Side-chain requirements of a minibinder against a DUF3293 domain-containing protein

A surface that mixes exposed nonpolar groups with positive charge poses a double problem: a binder has to cover the former without stripping water from charges it cannot compensate. The site considered here, on a DUF3293 domain-containing protein, is of this kind, with tryptophan, methionine, proline and alanine lying among arginines. All structures and outcomes below are computed, and the verdicts on binding describe the quality of a predicted interface without support from experiment.

The target sequence is: MNARLIRAFRATAYEAEGAVARIGRRSPALDALLARHGVRRAGFITAWNPLSRAMPWGWNDRMQDRLREAVAVRVIGEGWGRGRAWAEHHLLVEGEPARLQGLARRFRQHAIVMVERGRPARLLAA

The starting binder, of 65 residues, is: DPGSDWSEEEEKEYKRSEKKIKKMVKKIKKARGKDEEKFNKYQKDLKNFLGVPNPLPVDEVLIDD

Here is the predicted structure of the unmutated complex.
Amino acid sequence: MNARLIRAFRATAYEAEGAVARIGRRSPALDALLARHGVRRAGFITAWNPLSRAMPWGWNDRMQDRLREAVAVRVIGEGWGRGRAWAEHHLLVEGEPARLQGLARRFRQHAIVMVERGRPARLLAA
Amino acid sequence: DPGSDWSEEEEKEYKRSEKKIKKMVKKIKKARGKDEEKFNKYQKDLKNFLGVPNPLPVDEVLIDD
């Protein structure tokens, strides 16, 4: 994963249910969301724009539906990862890093953003 | 490589869309700084094709508003 792509991830605000995470930062709101669901860790995952290549909205929406089917009851929230001139839909999914990284690879994603209560959000390569 | 959840039709649509988007981006880059009217039109065409709120490609040249 190249430096330009890493900078794009680090510049992104990851929102789920009103709680915002940024890579390298703690989020009390996100900690509360995790606590309300009784989970220790979750990942922001998308099926949008595989390999960081823009795709039409309709195609992205269909792929996101397939992601929902794959994760089902482990979804604890959803929202948007937003950058300067772009946004991608994300699901916030309970799970261990390796499982969620494998899921991201199935949908041809470069990385996931892992969150754990009381810890800074982490960028993990898929 | 891990398998994909993509159907054969989704794979075809991805490849078609990728080609079309690359072509549209090429037109935008060519017009940038040379023909402002075409630049704005082609950006609008790309945004319409992608739908809202789809971002511009991260791995392409950023195209200013």
């Amino acid at each position: 994963m190249n430096a330009r792509l890493i900078r794009a991830f680090r510049a992104t605000a990851y929102e789920a249910e009103g709680a915002v995470a940024r890579i390298g930062r703690r989020s009390p709101a996100l900690d509360a969301l995790l606590a309300r669901h009784g989970v220790r860790r979750a990942g922001f995952i998308t099926a949008w724009n595989p390999l960081s290549r823009a795709m039409p909205w309709g195609w992205n929406d269909r792929m996101q539906d397939r992601l929902r089917e794959a994760v089902a009851v482990r979804v604890i929230g959803e929202g948007w990862g937003r950058g300067r001139a772009w946004a991608e839909h994300h699901l916030l999914v309970e799970g261990e890093p390796a499982r969620l990284q494998g899921l991201a690879r199935r949908f041809r994603q470069h990385a996931i953003v892992m969150v754990e209560r009381g810890r800074p959000a982490r960028l993990l390569a898929a | 490589d891990p398998g994909s959840d993509w159907s054969e039709e989704e794979e075809k649509e991805y490849k078609r869309s990728e080609k079309k988007i690359k072509k549209m981006v090429k037109k935008i880059k060519k017009a940038r700084g040379k023909d402002e009217e075409k630049f704005n039109k082609y950006q609008k065409d790309l945004k319409n094709f992608l739908g809202v709120p789809n971002p511009l490609p991260v791995d392409e040249v950023l195209i200013d508003d």

In the starting model, the binder's first helix lies against target M55, W59 and M63 and forms salt bridges with nearby arginines. Its second helix meets target A54 to W57 and leads into a long C-terminal loop. Each mutant is compared with the parent sequence, meaning the best design at that point.

In the N54Y mutant, predicted recognition of the target is better. The asparagine, in the binder's C-terminal loop, only grazes target A87, whereas the tyrosine lightly touches W57, A85 and W86 as well. Binder L50 and V52 also gain contact with target P56 and W57, respectively, so the larger ring may help seat this stretch. N54Y is carried forward.

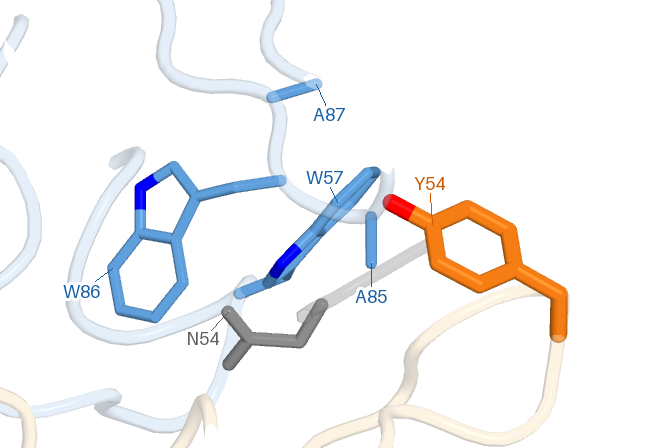
N54Y near target W57, A85, W86 and A87, with the old binder laid onto the new pose, the old side chain gray, the new one orange and target residues blue. Here and below, any dashes link polar atoms that lie close in one sampled model; a bond that most other predictions lack is treated as absent in the text.

E60M, in the same loop, is predicted to render the binder less potent than the parent sequence. Methionine keeps the glutamate's contact with target W86 and adds A85, but binder D5 loses a backbone hydrogen bond to target R106, and binder L50 leaves target A54. These losses may outweigh the added nonpolar contact.

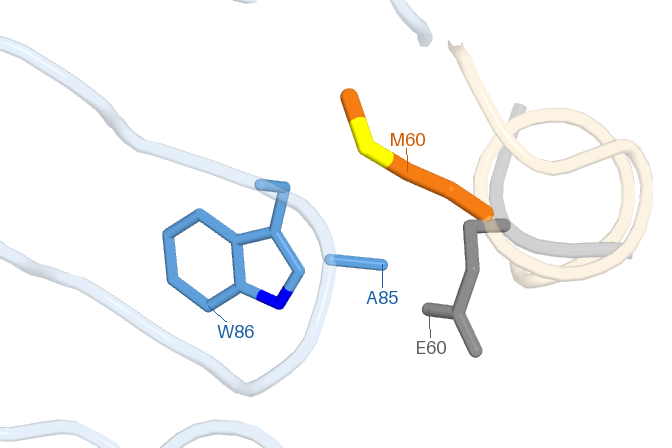
E60M beside target A85 and W86.

When E11P is examined, modelled binding is diminished. The glutamate in the first helix forms a salt bridge with target R108, while proline finds no lasting partner, and binder S4, D5 and E10 each lose an interaction. Proline lacks an amide hydrogen and restricts the backbone, so it may distort the beginning of the helix.

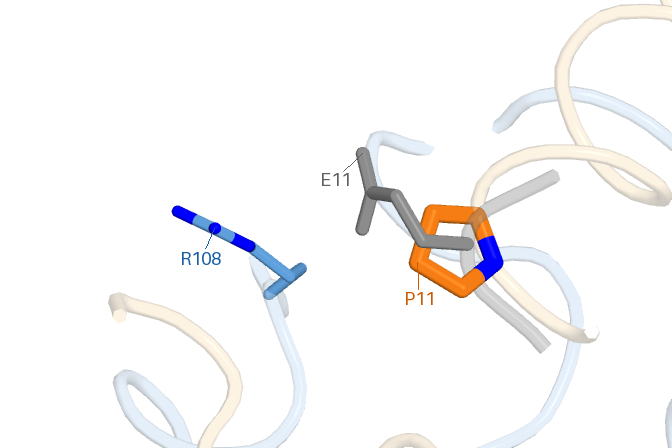
E11P with target R108.

With D64G, predicted affinity rises sharply. The aspartate near the binder's C terminus forms a salt bridge with target R53 and a hydrogen bond with H110. Glycine exchanges these for a main-chain hydrogen bond with target S52, and neighbouring binder I63 gains contacts with target N2 and S52. Glycine's flexibility and small size plausibly let the tail lie closer. D64G joins N54Y in the parent sequence.

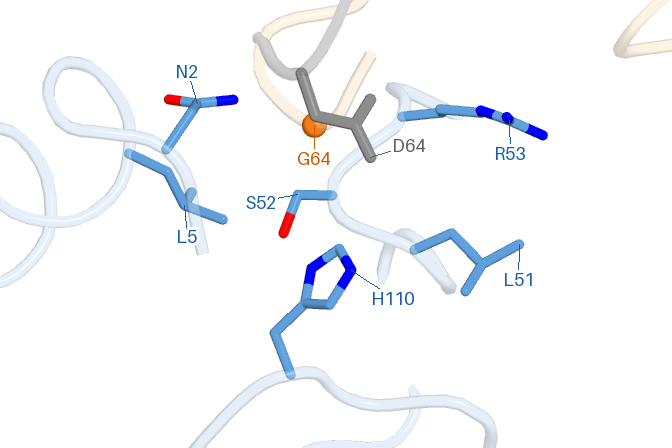
D64G among target N2, L5, L51, S52, R53 and H110.

V61W counts as a heavy loss for predicted binding. Valine in the binder's tail shares a backbone hydrogen bond with target A54, whereas tryptophan rests against target W86. Binder L62 loses target R53, and binder I63 loses target N2 and R4, suggesting that the bulky ring pulls the tail out of register.

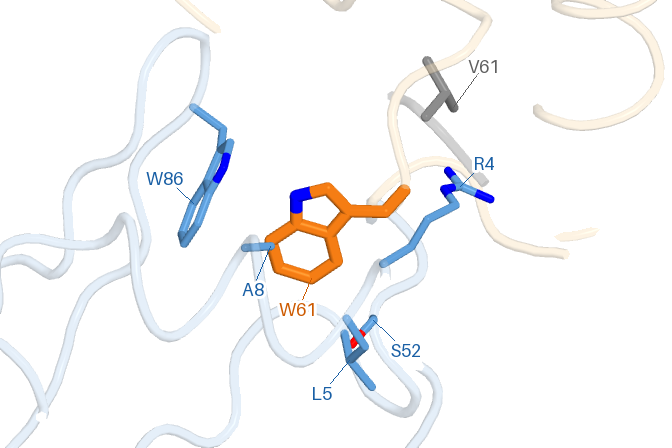
V61W with target R4, L5, A8, S52 and W86, the old binder laid onto the new pose.

For the binder carrying Y14D, computed association is strongly disfavored. The tyrosine projects from the first helix onto target P50, M55 and W59; with aspartate, the binder cannot be placed reliably. A short, charged side chain would be expected to cover this nonpolar patch poorly and to be costly to bury.

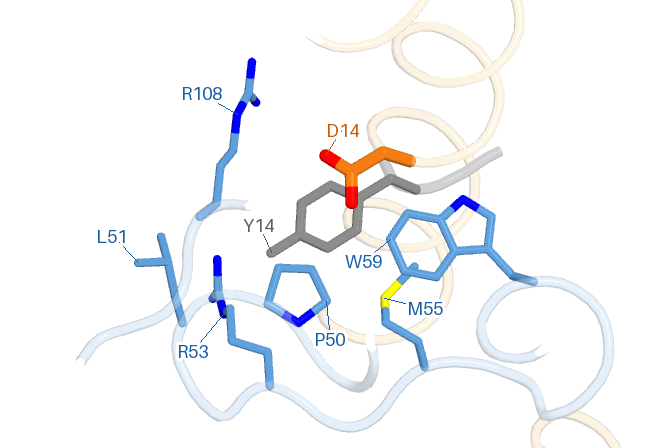
Y14D at the target surface around P50, M55 and W59.

In the Y54I mutant, predicted recognition is much poorer. In the parent sequence, this loop tyrosine now lies against target A85 and W86 and hydrogen-bonds to the backbone of A87. Isoleucine contacts target W80 and A87 instead, while binder V52, V61 and L62 lose interactions. A branched aliphatic group apparently cannot hold the loop as the phenol does.

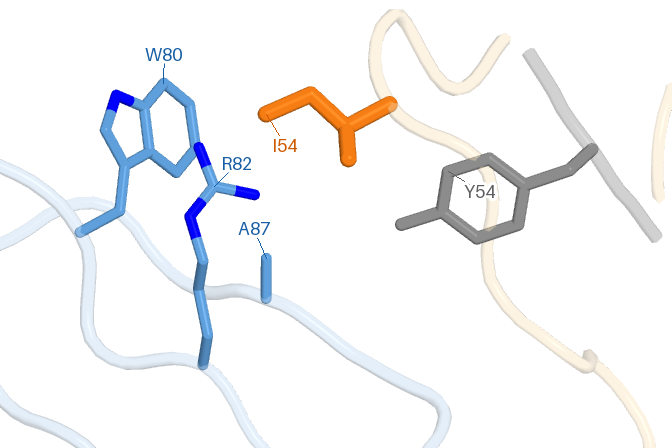
Y54I with target W80, R82 and A87, the old binder laid onto the new pose.

Y14F is expected to leave the binder about as potent as the parent sequence. Phenylalanine covers target P50, M55 and W59 just as tyrosine does, which implies that the ring matters and the hydroxyl is dispensable. Tyrosine is retained.

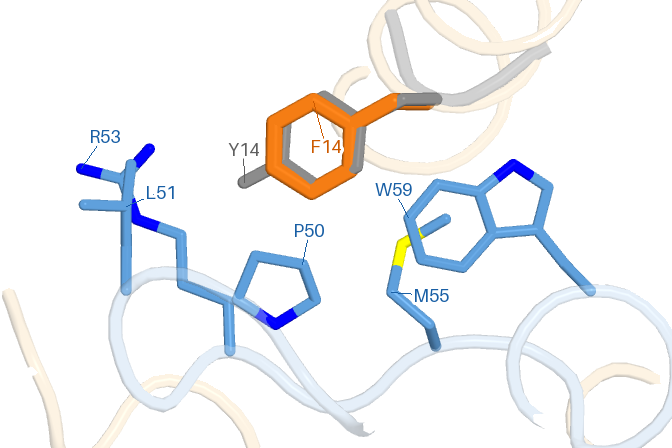
Y14F near target P50, M55 and W59.

When V61A is examined, modelled binding is greatly diminished. Alanine only brushes target A54, without the valine's backbone hydrogen bond, and binder I63 loses its backbone bond to target S52. Since both a larger and a smaller residue fare badly, valine's size and branching may set the shape of the tail.

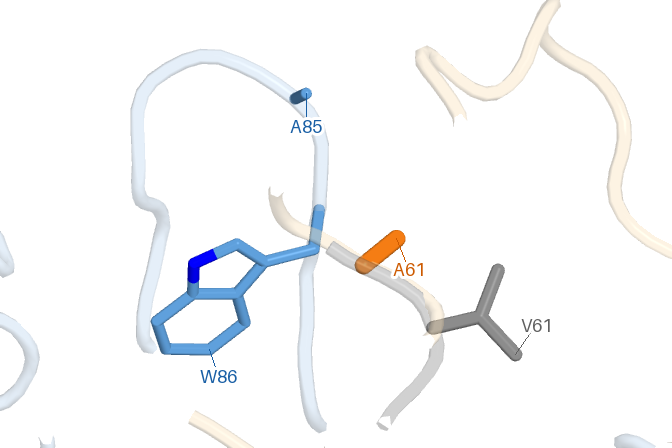
V61A with target A85 and W86, the old binder laid onto the new pose.

With E10K, predicted affinity falls. This first-helix glutamate pairs with target R66, touches M63 and makes a backbone hydrogen bond to W59. Lysine keeps the M63 contact but puts a positive charge beside R66, so repulsion is a likely cause. Binder Y54 also loses its hold on target A85 and W86.

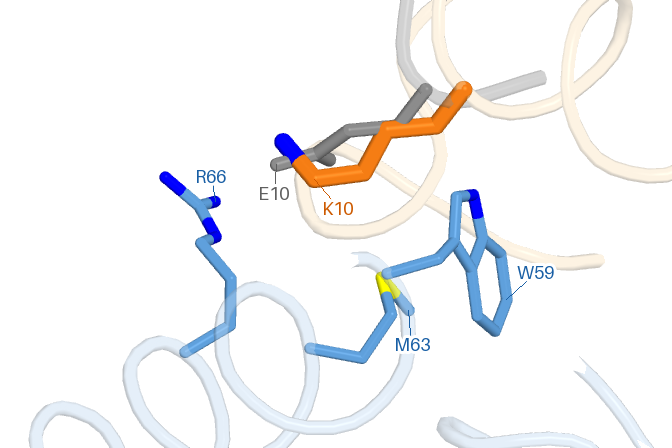
E10K beside target W59, M63 and R66.

The pair Y14L and V52I amounts to a severe loss for predicted binding. In the parent sequence, binder Y14 covers target P50, M55 and W59, and loop residue V52 meets target W57. The mutant yields no dependable model of the complex. Loss of the ring is a plausible cause, but neither edit is tested alone.

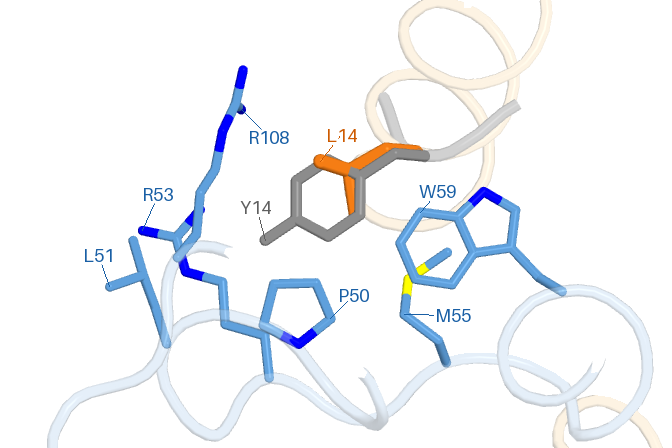
Y14L with target P50, M55, W59 and their neighbours.

For the binder carrying S7T and I63F, computed association is on par with the parent sequence. Either residue at binder position 7, just before the first helix, only skims target R66. In the tail, isoleucine contacts target N2, R4, L5 and S52, whereas phenylalanine rests on A54. Binder V61 takes up target R4 and L5, which may compensate. Neither edit is kept.

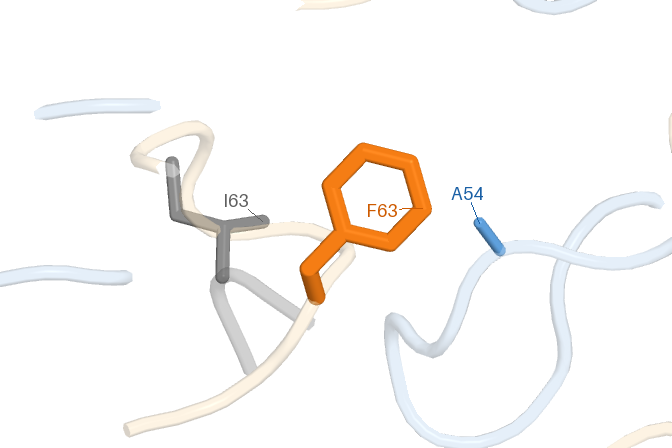
I63F with target A54, the old binder laid onto the new pose.

In the F49P mutant, predicted recognition is far poorer. The phenylalanine in the second helix lies against target P56, and with proline no trustworthy placement emerges. Proline both removes the ring and constrains the backbone, and it may disrupt the helix that presents binder L50.

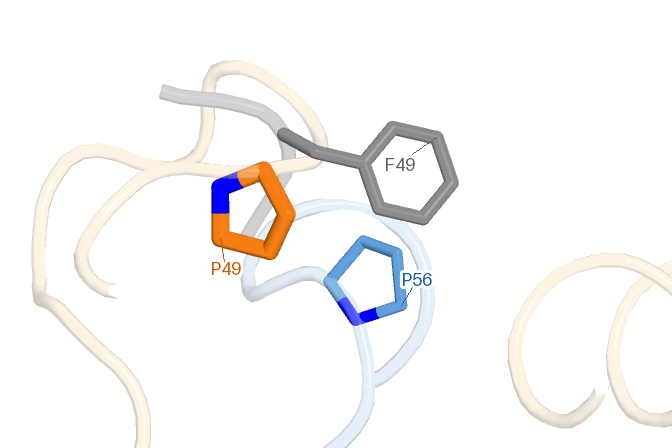
F49P with target P56, the mutant laid onto the earlier design's pose.

Together, Y14L and L56K are predicted to render the binder much less potent. The edits replace the ring over target P50, M55 and W59 and put a charge where a loop leucine meets target A85. The resulting complex is too uncertain to interpret. That both mutants containing Y14L behave this way points to position 14, although a contribution from L56K cannot be excluded.

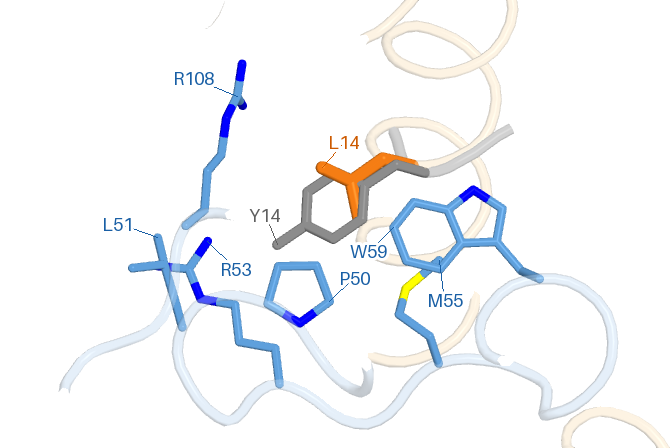
Y14L among target P50, L51, R53, M55, W59 and R108.

When E11R is examined, modelled binding is essentially unaffected. The salt bridge with target R108 disappears, and arginine makes no persistent contact in its place. The bridge therefore seems dispensable, and the cost of E11P more probably reflects proline's effect on the backbone. Glutamate stays.

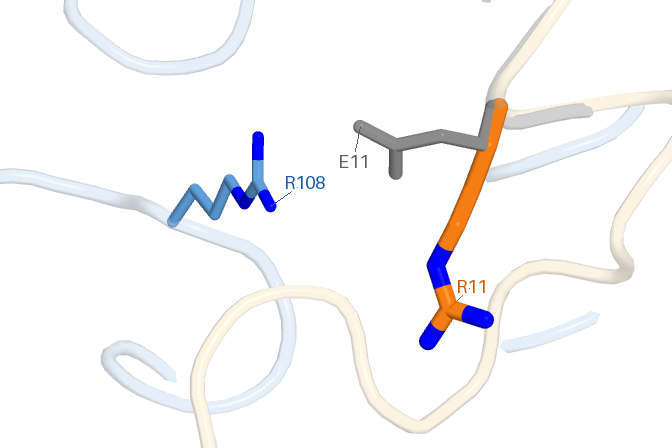
E11R with target R108.

With P57D and E60M together, predicted affinity rises. In the binder's loop, aspartate touches target A85 more lightly than proline does, while methionine settles against target W86, which the glutamate now scarcely reaches. Binder Y54 also gains packing against target A87. E60M alone is unfavorable in an earlier parent sequence, so the difference may come from P57D, from the tail's rearrangement after D64G, or from both. The two edits are carried forward.

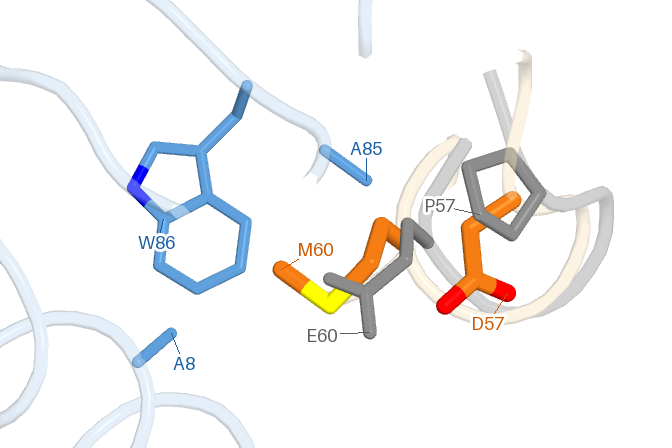
E60M and P57D near target A8, A85 and W86.

The pair S17N and L50K counts as a loss for predicted binding. Asparagine in the first helix preserves the serine's contacts with target M55 and P56. Lysine in the second keeps the leucine's contact with target A54 and backbone bond to W57, but gives up M55 and P56. Binder E10 and Y54 also lose some packing. Poorer nonpolar coverage by lysine is a reasonable explanation, though the edits are not separated.

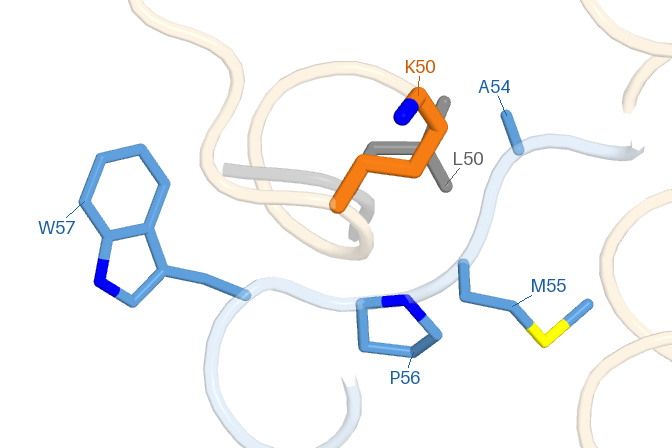
L50K along target A54, M55, P56 and W57.

For the binder carrying D57A, computed association roughly matches that of the parent sequence. Both loop residues only graze target A85; binder D65 gains contact with target R53, while binder D59 loses a backbone hydrogen bond to target R4. The carboxylate at binder position 57 thus appears unnecessary, although aspartate is retained.

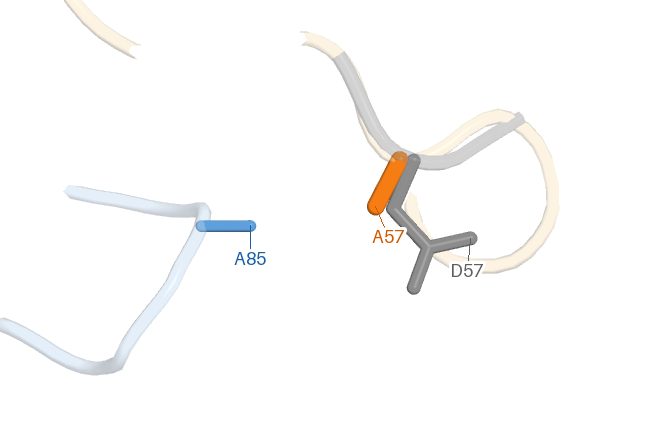
D57A beside target A85.

In the F49L mutant, predicted recognition is about the same. Leucine makes only glancing contact with target P56, against which phenylalanine rests. Close packing here seems to matter little, which supports a backbone explanation for F49P. The edit is not adopted.

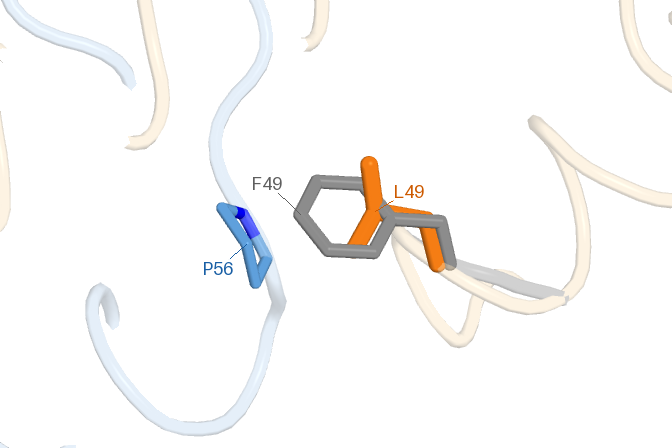
F49L beside target P56.

The best design carries N54Y, P57D, E60M and D64G. Its interface is modelled with confidence, and its predicted binding is far better than that of the starting binder.

Its sequence is: DPGSDWSEEEEKEYKRSEKKIKKMVKKIKKARGKDEEKFNKYQKDLKNFLGVPYPLDVDMVLIGD

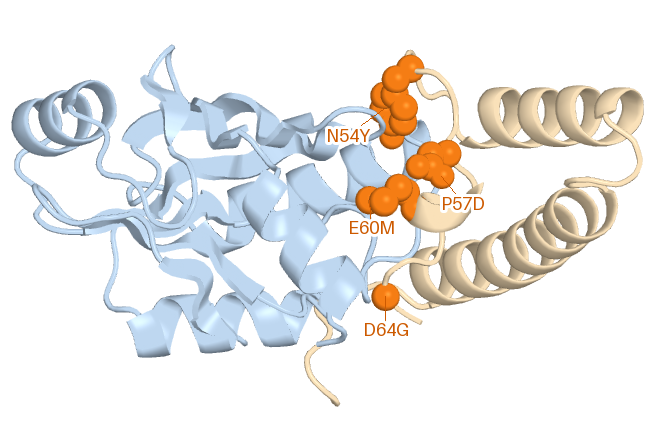
The whole final complex, with the target pale blue, the binder pale orange and the side chains that differ from the start as orange spheres.

The predictions favor a binder that covers the target's nonpolar patches and lays its tail along the target backbone. Binder position 14 calls for an aromatic ring, tyrosine or phenylalanine, over target P50, M55 and W59, and position 54 for tyrosine beside target A85 to A87. In the tail, valine at 61 and glycine at 64 support backbone hydrogen bonds to target A54 and S52. Glutamate is preferred to lysine at binder position 10, opposite target R66. Leucine at 50 and methionine at 60 are supported only by paired edits, and methionine only in the later background alongside a replacement of binder P57.

Binder positions 11, 49 and 57 tolerate some variation, as do 7 and 63 when changed together, and a salt bridge is not always worth keeping. The predictions argue against proline at helical positions 11 and 49, positive charge facing target R66, loss of the ring at binder position 14 or 54, and a much larger or smaller side chain at binder position 61.